The target is a flavin reductase family protein from Corynebacterium hindlerae, possibly just one domain of it.

Target sequence: MSITEFKQAVSRFPSGVTVVAAEVDGEKVGLTVSSFASLSLEPPMVLACIDSRSASLAKLLHATEVGISILSEHQADYARRFASKIEDRFESVSHHQRGGAVLLDDAAAWLTGSISSAITDGDHTILTFRVTDFAANDNVRPLFYVQGQLLSIA

Starting minibinder: MSMAKTYSRLGQDPRNARLVAYNMSGALEDGDISEEELEEVVAGLPREVQEALLSYAREDAERALDPDIKESFEIVARIAERALRESQ

This is the structural model for those sequences.
Amino acid sequence: MSITEFKQAVSRFPSGVTVVAAEVDGEKVGLTVSSFASLSLEPPMVLACIDSRSASLAKLLHATEVGISILSEHQADYARRFASKIEDRFESVSHHQRGGAVLLDDAAAWLTGSISSAITDGDHTILTFRVTDFAANDNVRPLFYVQGQLLSIA
Amino acid sequence: MSMAKTYSRLGQDPRNARLVAYNMSGALEDGDISEEELEEVVAGLPREVQEALLSYAREDAERALDPDIKESFEIVARIAERALRESQ
Repeated sequence: MSITEFKQAVSRFPSGVTVVAAEVDGEKVGLTVSSFASLSLEPPMVLACIDSRSASLAKLLHATEVGISILSEHQADYARRFASKIEDRFESVSHHQRGGAVLLDDAAAWLTGSISSAITDGDHTILTFRVTDFAANDNVRPLFYVQGQLLSIA
Repeated sequence: MSMAKTYSRLGQDPRNARLVAYNMSGALEDGDISEEELEEVVAGLPREVQEALLSYAREDAERALDPDIKESFEIVARIAERALRESQ
């Protein structure tokens, strides 16, 4: 089994794209996550799987409140930006906060909440979030990720 | 917040040890923390966590396919082993 063949297989499953972001000790932290799923309705919960070697993950674990922006079809550049290693990810990025939760403006949807659990298995960590507030943007369509490509719905 | 401060806080809870070992490996490879800084952090962690870091880092070094990742885990393991020796 090759890692390349594994990635090719799993990338057939289309997903949205999120940016998970917070302010921790006065510093904004954010990263792109496509491994996102709805987890629970009562209470409302979601999950995200993040590379365990990510510095952003380690910092996010100290956040009291976290924002999750489900990216719109117009925000492929943000998907790439928050997946990169540049130091000033938030420079020139329109965003706002609700307490410690950092949210990207004009996204397709927003969630705020707190980390409920962190489970490390293999080379990733599953974060579960208890969601305390949410909203959808009816004026835009979401960004899609499939087979390594960032796409909009045709 | 520095990676040294991050690990000093996370590493107080043994339940974080596997995550912390992985993350320390990444931070060393990326240059976000030096070996010297990491030695100081690990020396300040509970003995139970130092033991867990050693065990996880050795296991992960053995499994690593990328030589640079393997080396990073080996460094974490050496740091944990030294801390255990010096805390006796």

Binding was never measured, and every structure and outcome here is a computational prediction.

In the first trial, T6→V and N23→G, applied to the starting binder, were predicted to favor binding. In the binder's first helix, T6 had rested against target A58; valine also reached target H62 and made a backbone hydrogen bond to it. In the second helix, N23 had hydrogen-bonded to the backbone of target S52 and S54, whereas glycine only grazed the target. Closer nonpolar packing may have outweighed the lost bonds, though neither change was tested alone. This became the working design.

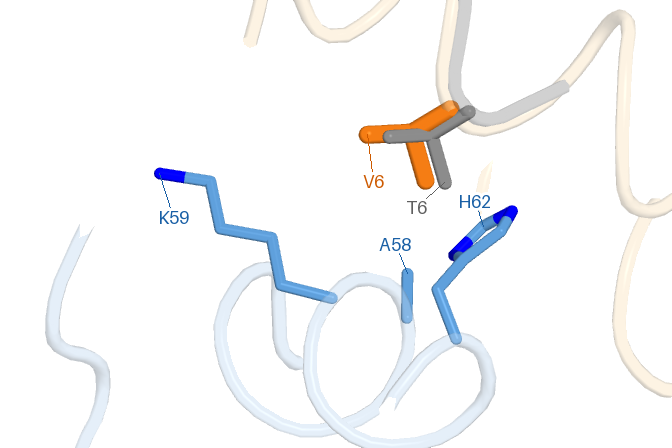
T6→V beside target A58, K59 and H62, with the old side chain gray, the new one orange and target residues blue. In every panel, a dashed line is a polar contact in that particular model; only those that persist from model to model count as bonds in the text.

When Y22→H and S25→A were applied, modelled binding stayed about the same. Histidine kept the tyrosine's hydrogen bond to the backbone of target G122 but no longer reached target R53 or T120, and alanine gave up the serine's hydrogen bonds to R53. These contacts seemed dispensable here, but the changes were not kept.

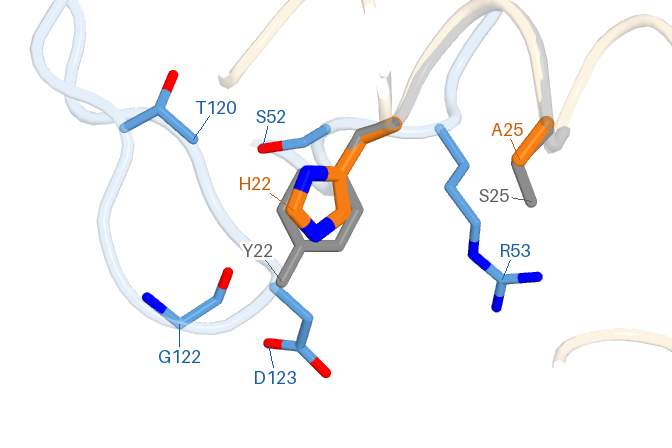
Y22→H and S25→A with target S52, R53, T120, G122 and D123.

N16→L and L19→M rendered the binder more potent in the prediction. Binder L19 had touched target L61 and T125, while the longer, flexible methionine spanned L57, L61 and T120, plausibly suiting that largely nonpolar patch. Binder L16 brushed target A118, where asparagine had made no lasting contact. Both changes were carried forward.

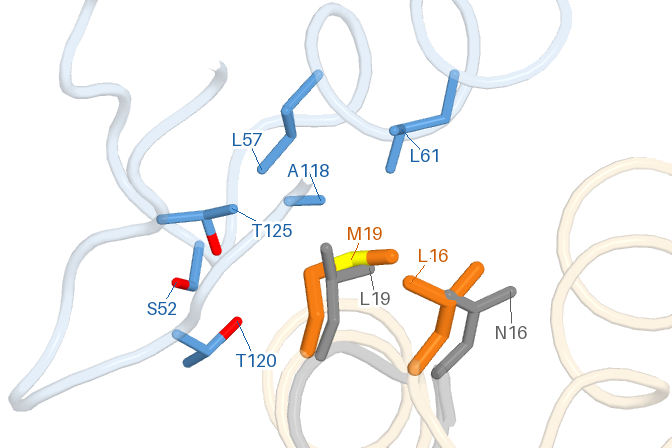
L19→M and N16→L with target L57, L61, A118, T120 and T125.

Applied to the working design, L45→F and L65→S were computed to favor binding. Both positions lay in binder loops and had no stable contact with the target before or after, so the contacts did not explain the gain. Both changes were kept.

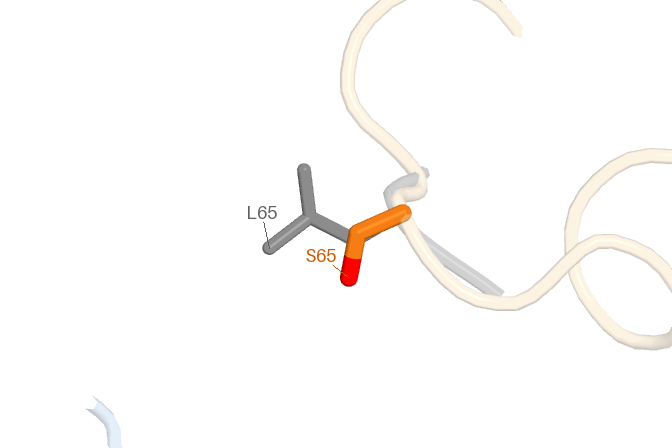
L65→S, with no target residue close enough to draw.

With Y22→H and G23→V, binding was expected to weaken sharply, and no reliable pose emerged. In the working design, binder G23 now shared a backbone-to-backbone hydrogen bond with target S52. Histidine at 22 had been tolerated earlier, so suspicion fell on the branched valine, which may have blocked that close approach. The pair was discarded.

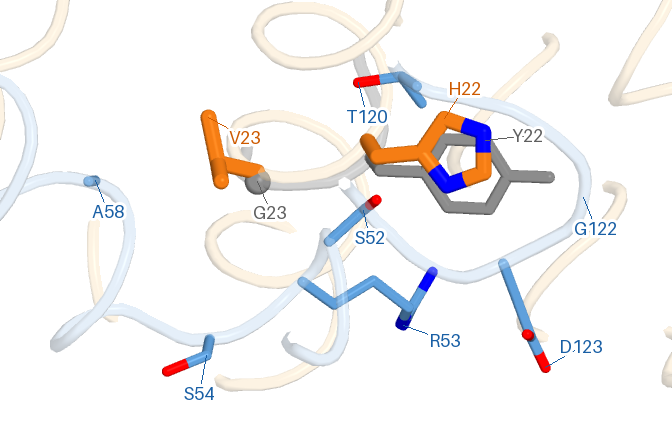
Y22→H and G23→V with target S52, R53, S54, G122 and D123.

G23→A and E29→I left the binder far less potent in the model and were dropped. Alanine lost the glycine's backbone bond to target S52, and isoleucine could not replace the salt bridge from binder E29 to target R53. Binder S25 and I69 also let go of R53. Either change could have loosened the hold on this target loop.

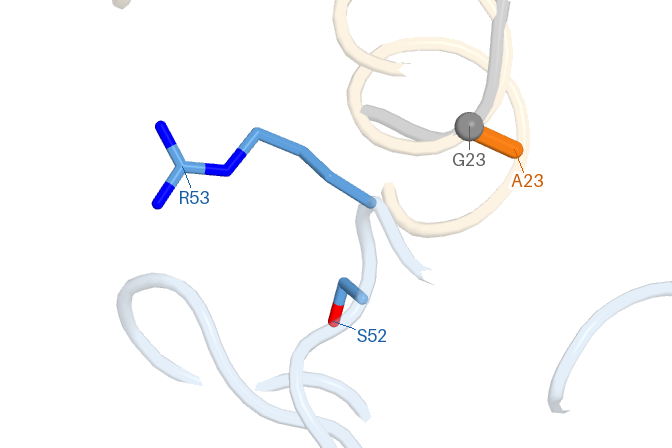
G23→A next to target S52 and R53.

Applied together, G26→F and I69→E were predicted to disfavor binding strongly. Phenylalanine pressed against target R53, which glycine had only skimmed, and glutamate in the binder's fifth helix replaced nonpolar contact with a salt bridge to the same arginine. However, binder E29 and S25 lost their bonds to R53, and binder Y22 lost its bond to target G122. The new contacts seemed to displace existing ones, and neither change was kept.

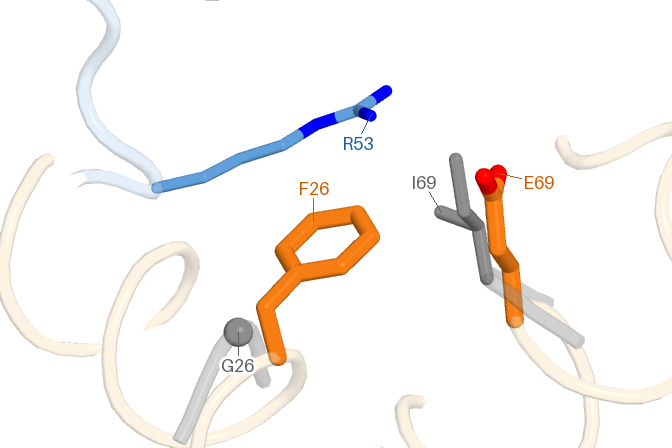
I69→E and G26→F around target R53.

When Y22→R and G23→M were introduced, predicted binding weakened greatly, and the model could not place the binder with confidence. The changes removed the aromatic ring that had lain across target S52, R53 and D123 and added bulk where the two backbones had met. Either could have been responsible, and both were rejected.

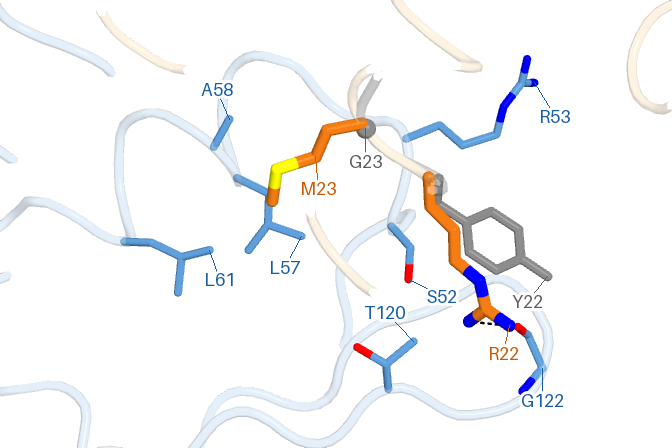
Y22→R and G23→M with target S52, R53, L57 and G122.

M1→A and M19→L made the binder neither more nor less potent in the prediction. Alanine lost the methionine's contact with target H62 but kept the hydrogen bond to target E27, which came from the backbone. Leucine still met target L57 and L61 and added T125, suggesting that either nonpolar residue could serve at 19 here. The working design stayed as it was.

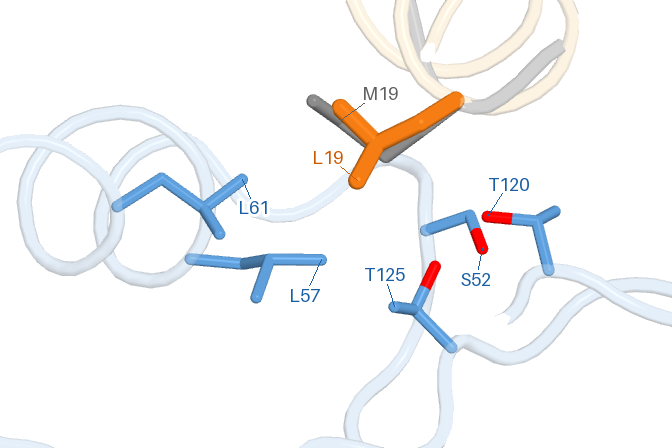
M19→L with target L57, L61, T120 and T125.

Applied to the working design, V6→I and E29→K were computed to disfavor binding. Isoleucine kept the valine's contacts and added target K59. Lysine, however, reversed the charge that had paired with target R53 and made no lasting contact, while binder S25 and I69 lost their hold on that arginine too. The broken salt bridge was the likelier cause, and the pair was dropped.

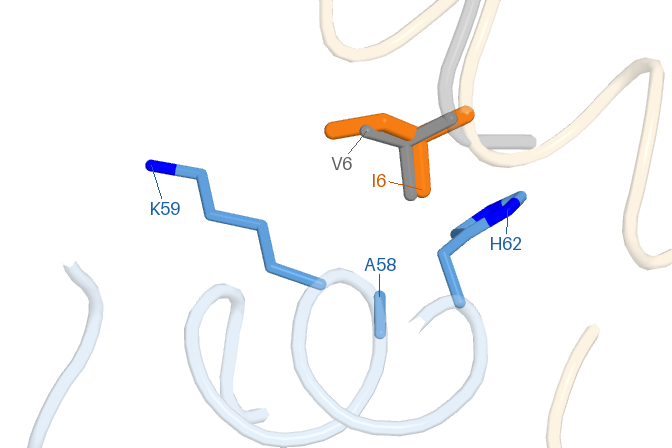
V6→I beside target A58, K59 and H62.

With L10→E and R18→K in place, binding was expected to weaken greatly. Binder L10 had nestled among target A58, L61 and H62; glutamate gained a hydrogen bond to H62 but lost L61, and binder V6 lost its backbone bond to H62. Lysine touched target T120 as arginine had. The probable cost was placing a charge on a largely nonpolar surface, and neither change was kept.

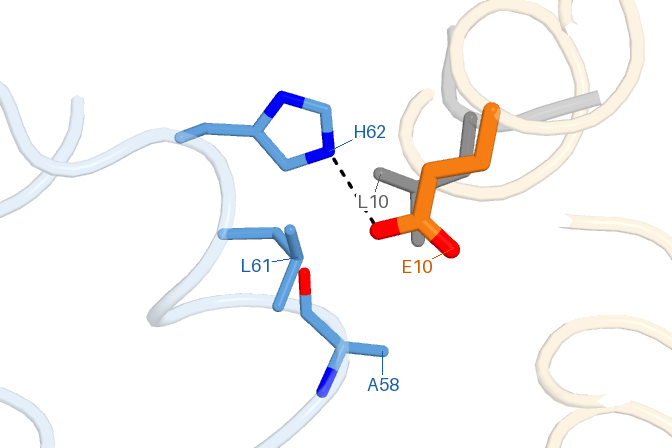
L10→E with target A58, L61 and H62.

D60→A and I69→K rendered the binder more potent in the model. Position 60, in the binder's fourth helix, had no lasting target contact with either residue. Lysine lay against target R53 as isoleucine had, despite bringing like charges together, and binder S25 regained a backbone hydrogen bond to R53. That bond may have helped, but the contacts gave no clear explanation. Both changes entered the working design.

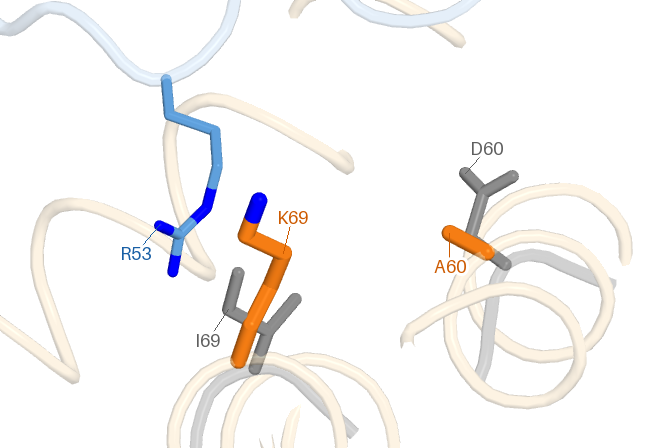
I69→K and D60→A with target R53.

Applied next, M19→L and S34→T were predicted to disfavor binding heavily, leaving no trustworthy pose. Binder M19 had covered target L57, L61 and T120, while S34 sat in a binder loop without stable target contact. Since leucine at 19 had been tolerated before, the cause may have been the threonine or the altered background; the contacts could not tell. The pair was discarded.

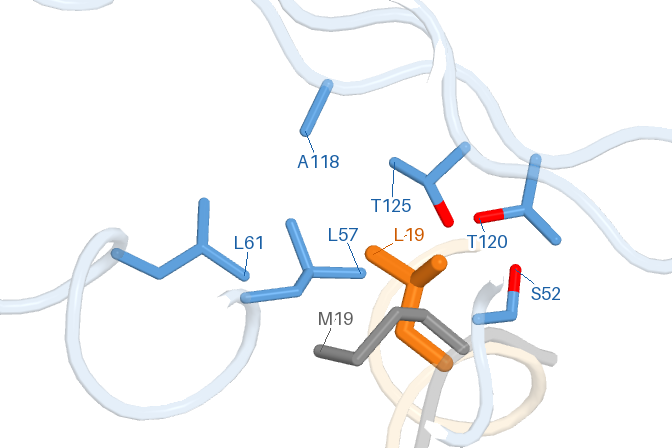
M19→L, with the variant laid onto the earlier design's pose, near target L57, L61 and T120.

When M3→F and F73→H were applied, modelled binding weakened. Phenylalanine at 3 kept the methionine's contact with target A55 and added K59, while position 73 only grazed target R53 with either ring. No lost contact accounted for the decline, although a more polar residue at 73 might have unsettled the binder's own packing. The changes were not kept.

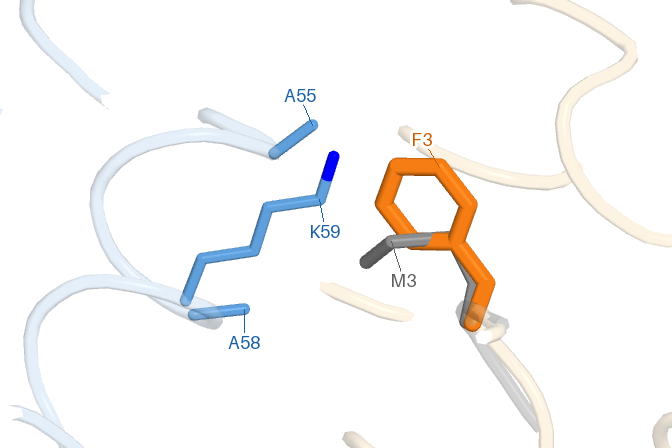
M3→F with target A55, A58 and K59.

M1→R and F73→W made the binder far less potent in the prediction. Binder M1 had touched target H62 and bonded through its backbone to target E27; arginine did neither and sat near the like charge of target K59. Tryptophan still only brushed target R53, and binder S25 lost its bonds there. Repulsion or the larger ring may have shifted the binder, and both changes were dropped.

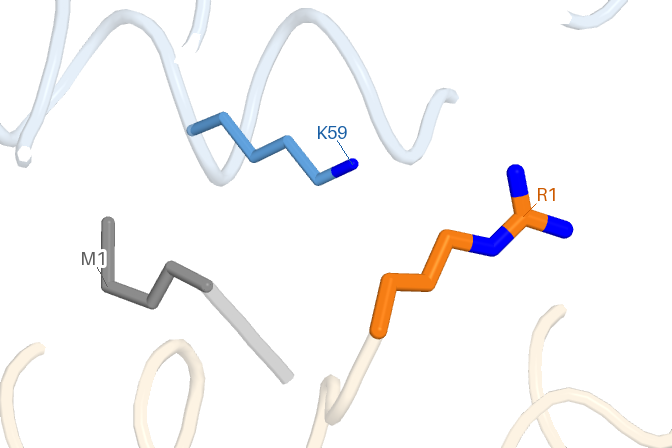
M1→R near target K59, with the old binder laid onto the new pose.

Applied to the working design, Y22→P and E29→L were computed to disfavor binding strongly. Proline retained only the tyrosine's contact with target S52, and neighboring binder G23 lost its backbone bond to that serine, perhaps because proline distorts helices. Leucine could not form the glutamate's salt bridge to target R53. The pair was rejected.

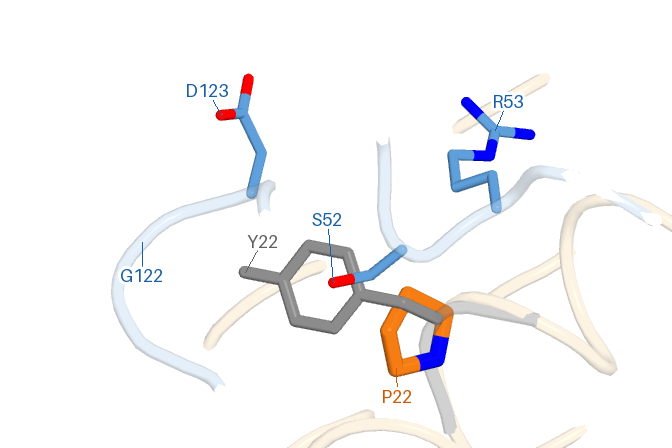
Y22→P with target S52, R53, G122 and D123.

Once G26→Y and D30→T were introduced, binding was expected to weaken drastically, with no dependable pose. Threonine removed the charge behind the salt bridge from binder D30 to target K85. Tyrosine put a large ring close to target R53, as phenylalanine had earlier, so crowding was also plausible. Neither change was kept.

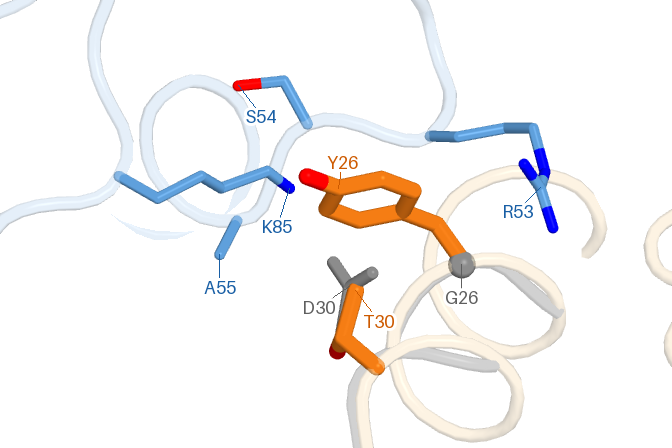
G26→Y and D30→T, with the variant laid onto the earlier design's pose, near target R53 and K85.

K69→L and F73→L rendered the binder less potent in the model and were dropped. Leucine at 69 still touched target R53 and removed the like-charge pairing, but leucine at 73 lost the phenylalanine's slight contact, and binder S25 lost its hydrogen bonds to R53. Relieving the apparent repulsion was not enough, at least when the aromatic ring went too.

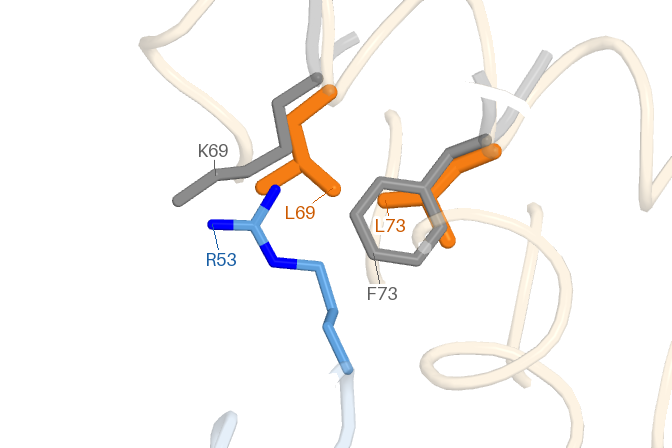
K69→L and F73→L beside target R53.

The best design overall carried T6→V, N16→L, L19→M, N23→G, L45→F, D60→A, L65→S and I69→K. It was predicted to bind far better than the starting binder, with a confidently modelled interface.

Final sequence: MSMAKVYSRLGQDPRLARMVAYGMSGALEDGDISEEELEEVVAGFPREVQEALLSYAREAAERASDPDKKESFEIVARIAERALRESQ

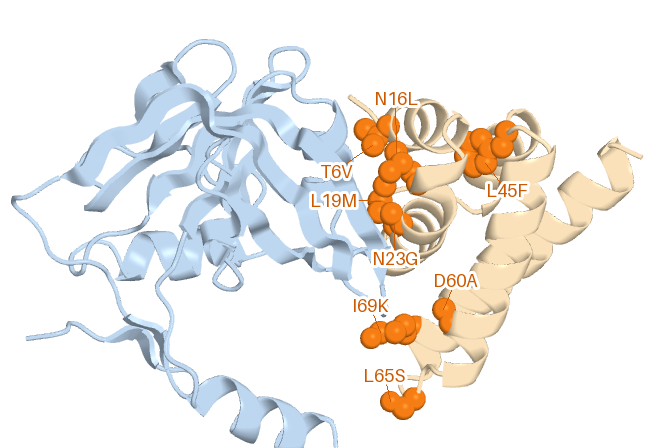
The final complex, with the target pale blue, the binder pale orange and the side chains that differ from the start as orange spheres.

For this target, the predictions favored nonpolar side chains against the helical patch of A55, L57, A58, L61 and H62, supplied by binder M3, V6, Y7, L10 and M19. Along the target's S52–R53 loop, they favored an aromatic residue at binder position 22, glycine at 23 for a close backbone approach, and glycine at 26. Salt bridges framed this core: binder E29 with target R53, binder D30 with target K85, and binder R9 with target D25. Lysine at 69 and phenylalanine at 73 completed the favored binder surface around target R53, for less evident reasons.

The predictions argued against a charge at binder position 10, arginine at 1, proline at 22, bulky hydrophobic residues at 23 or 26, and removal of the acids at 29 or 30. Because every trial paired two changes, each of these preferences remained an inference.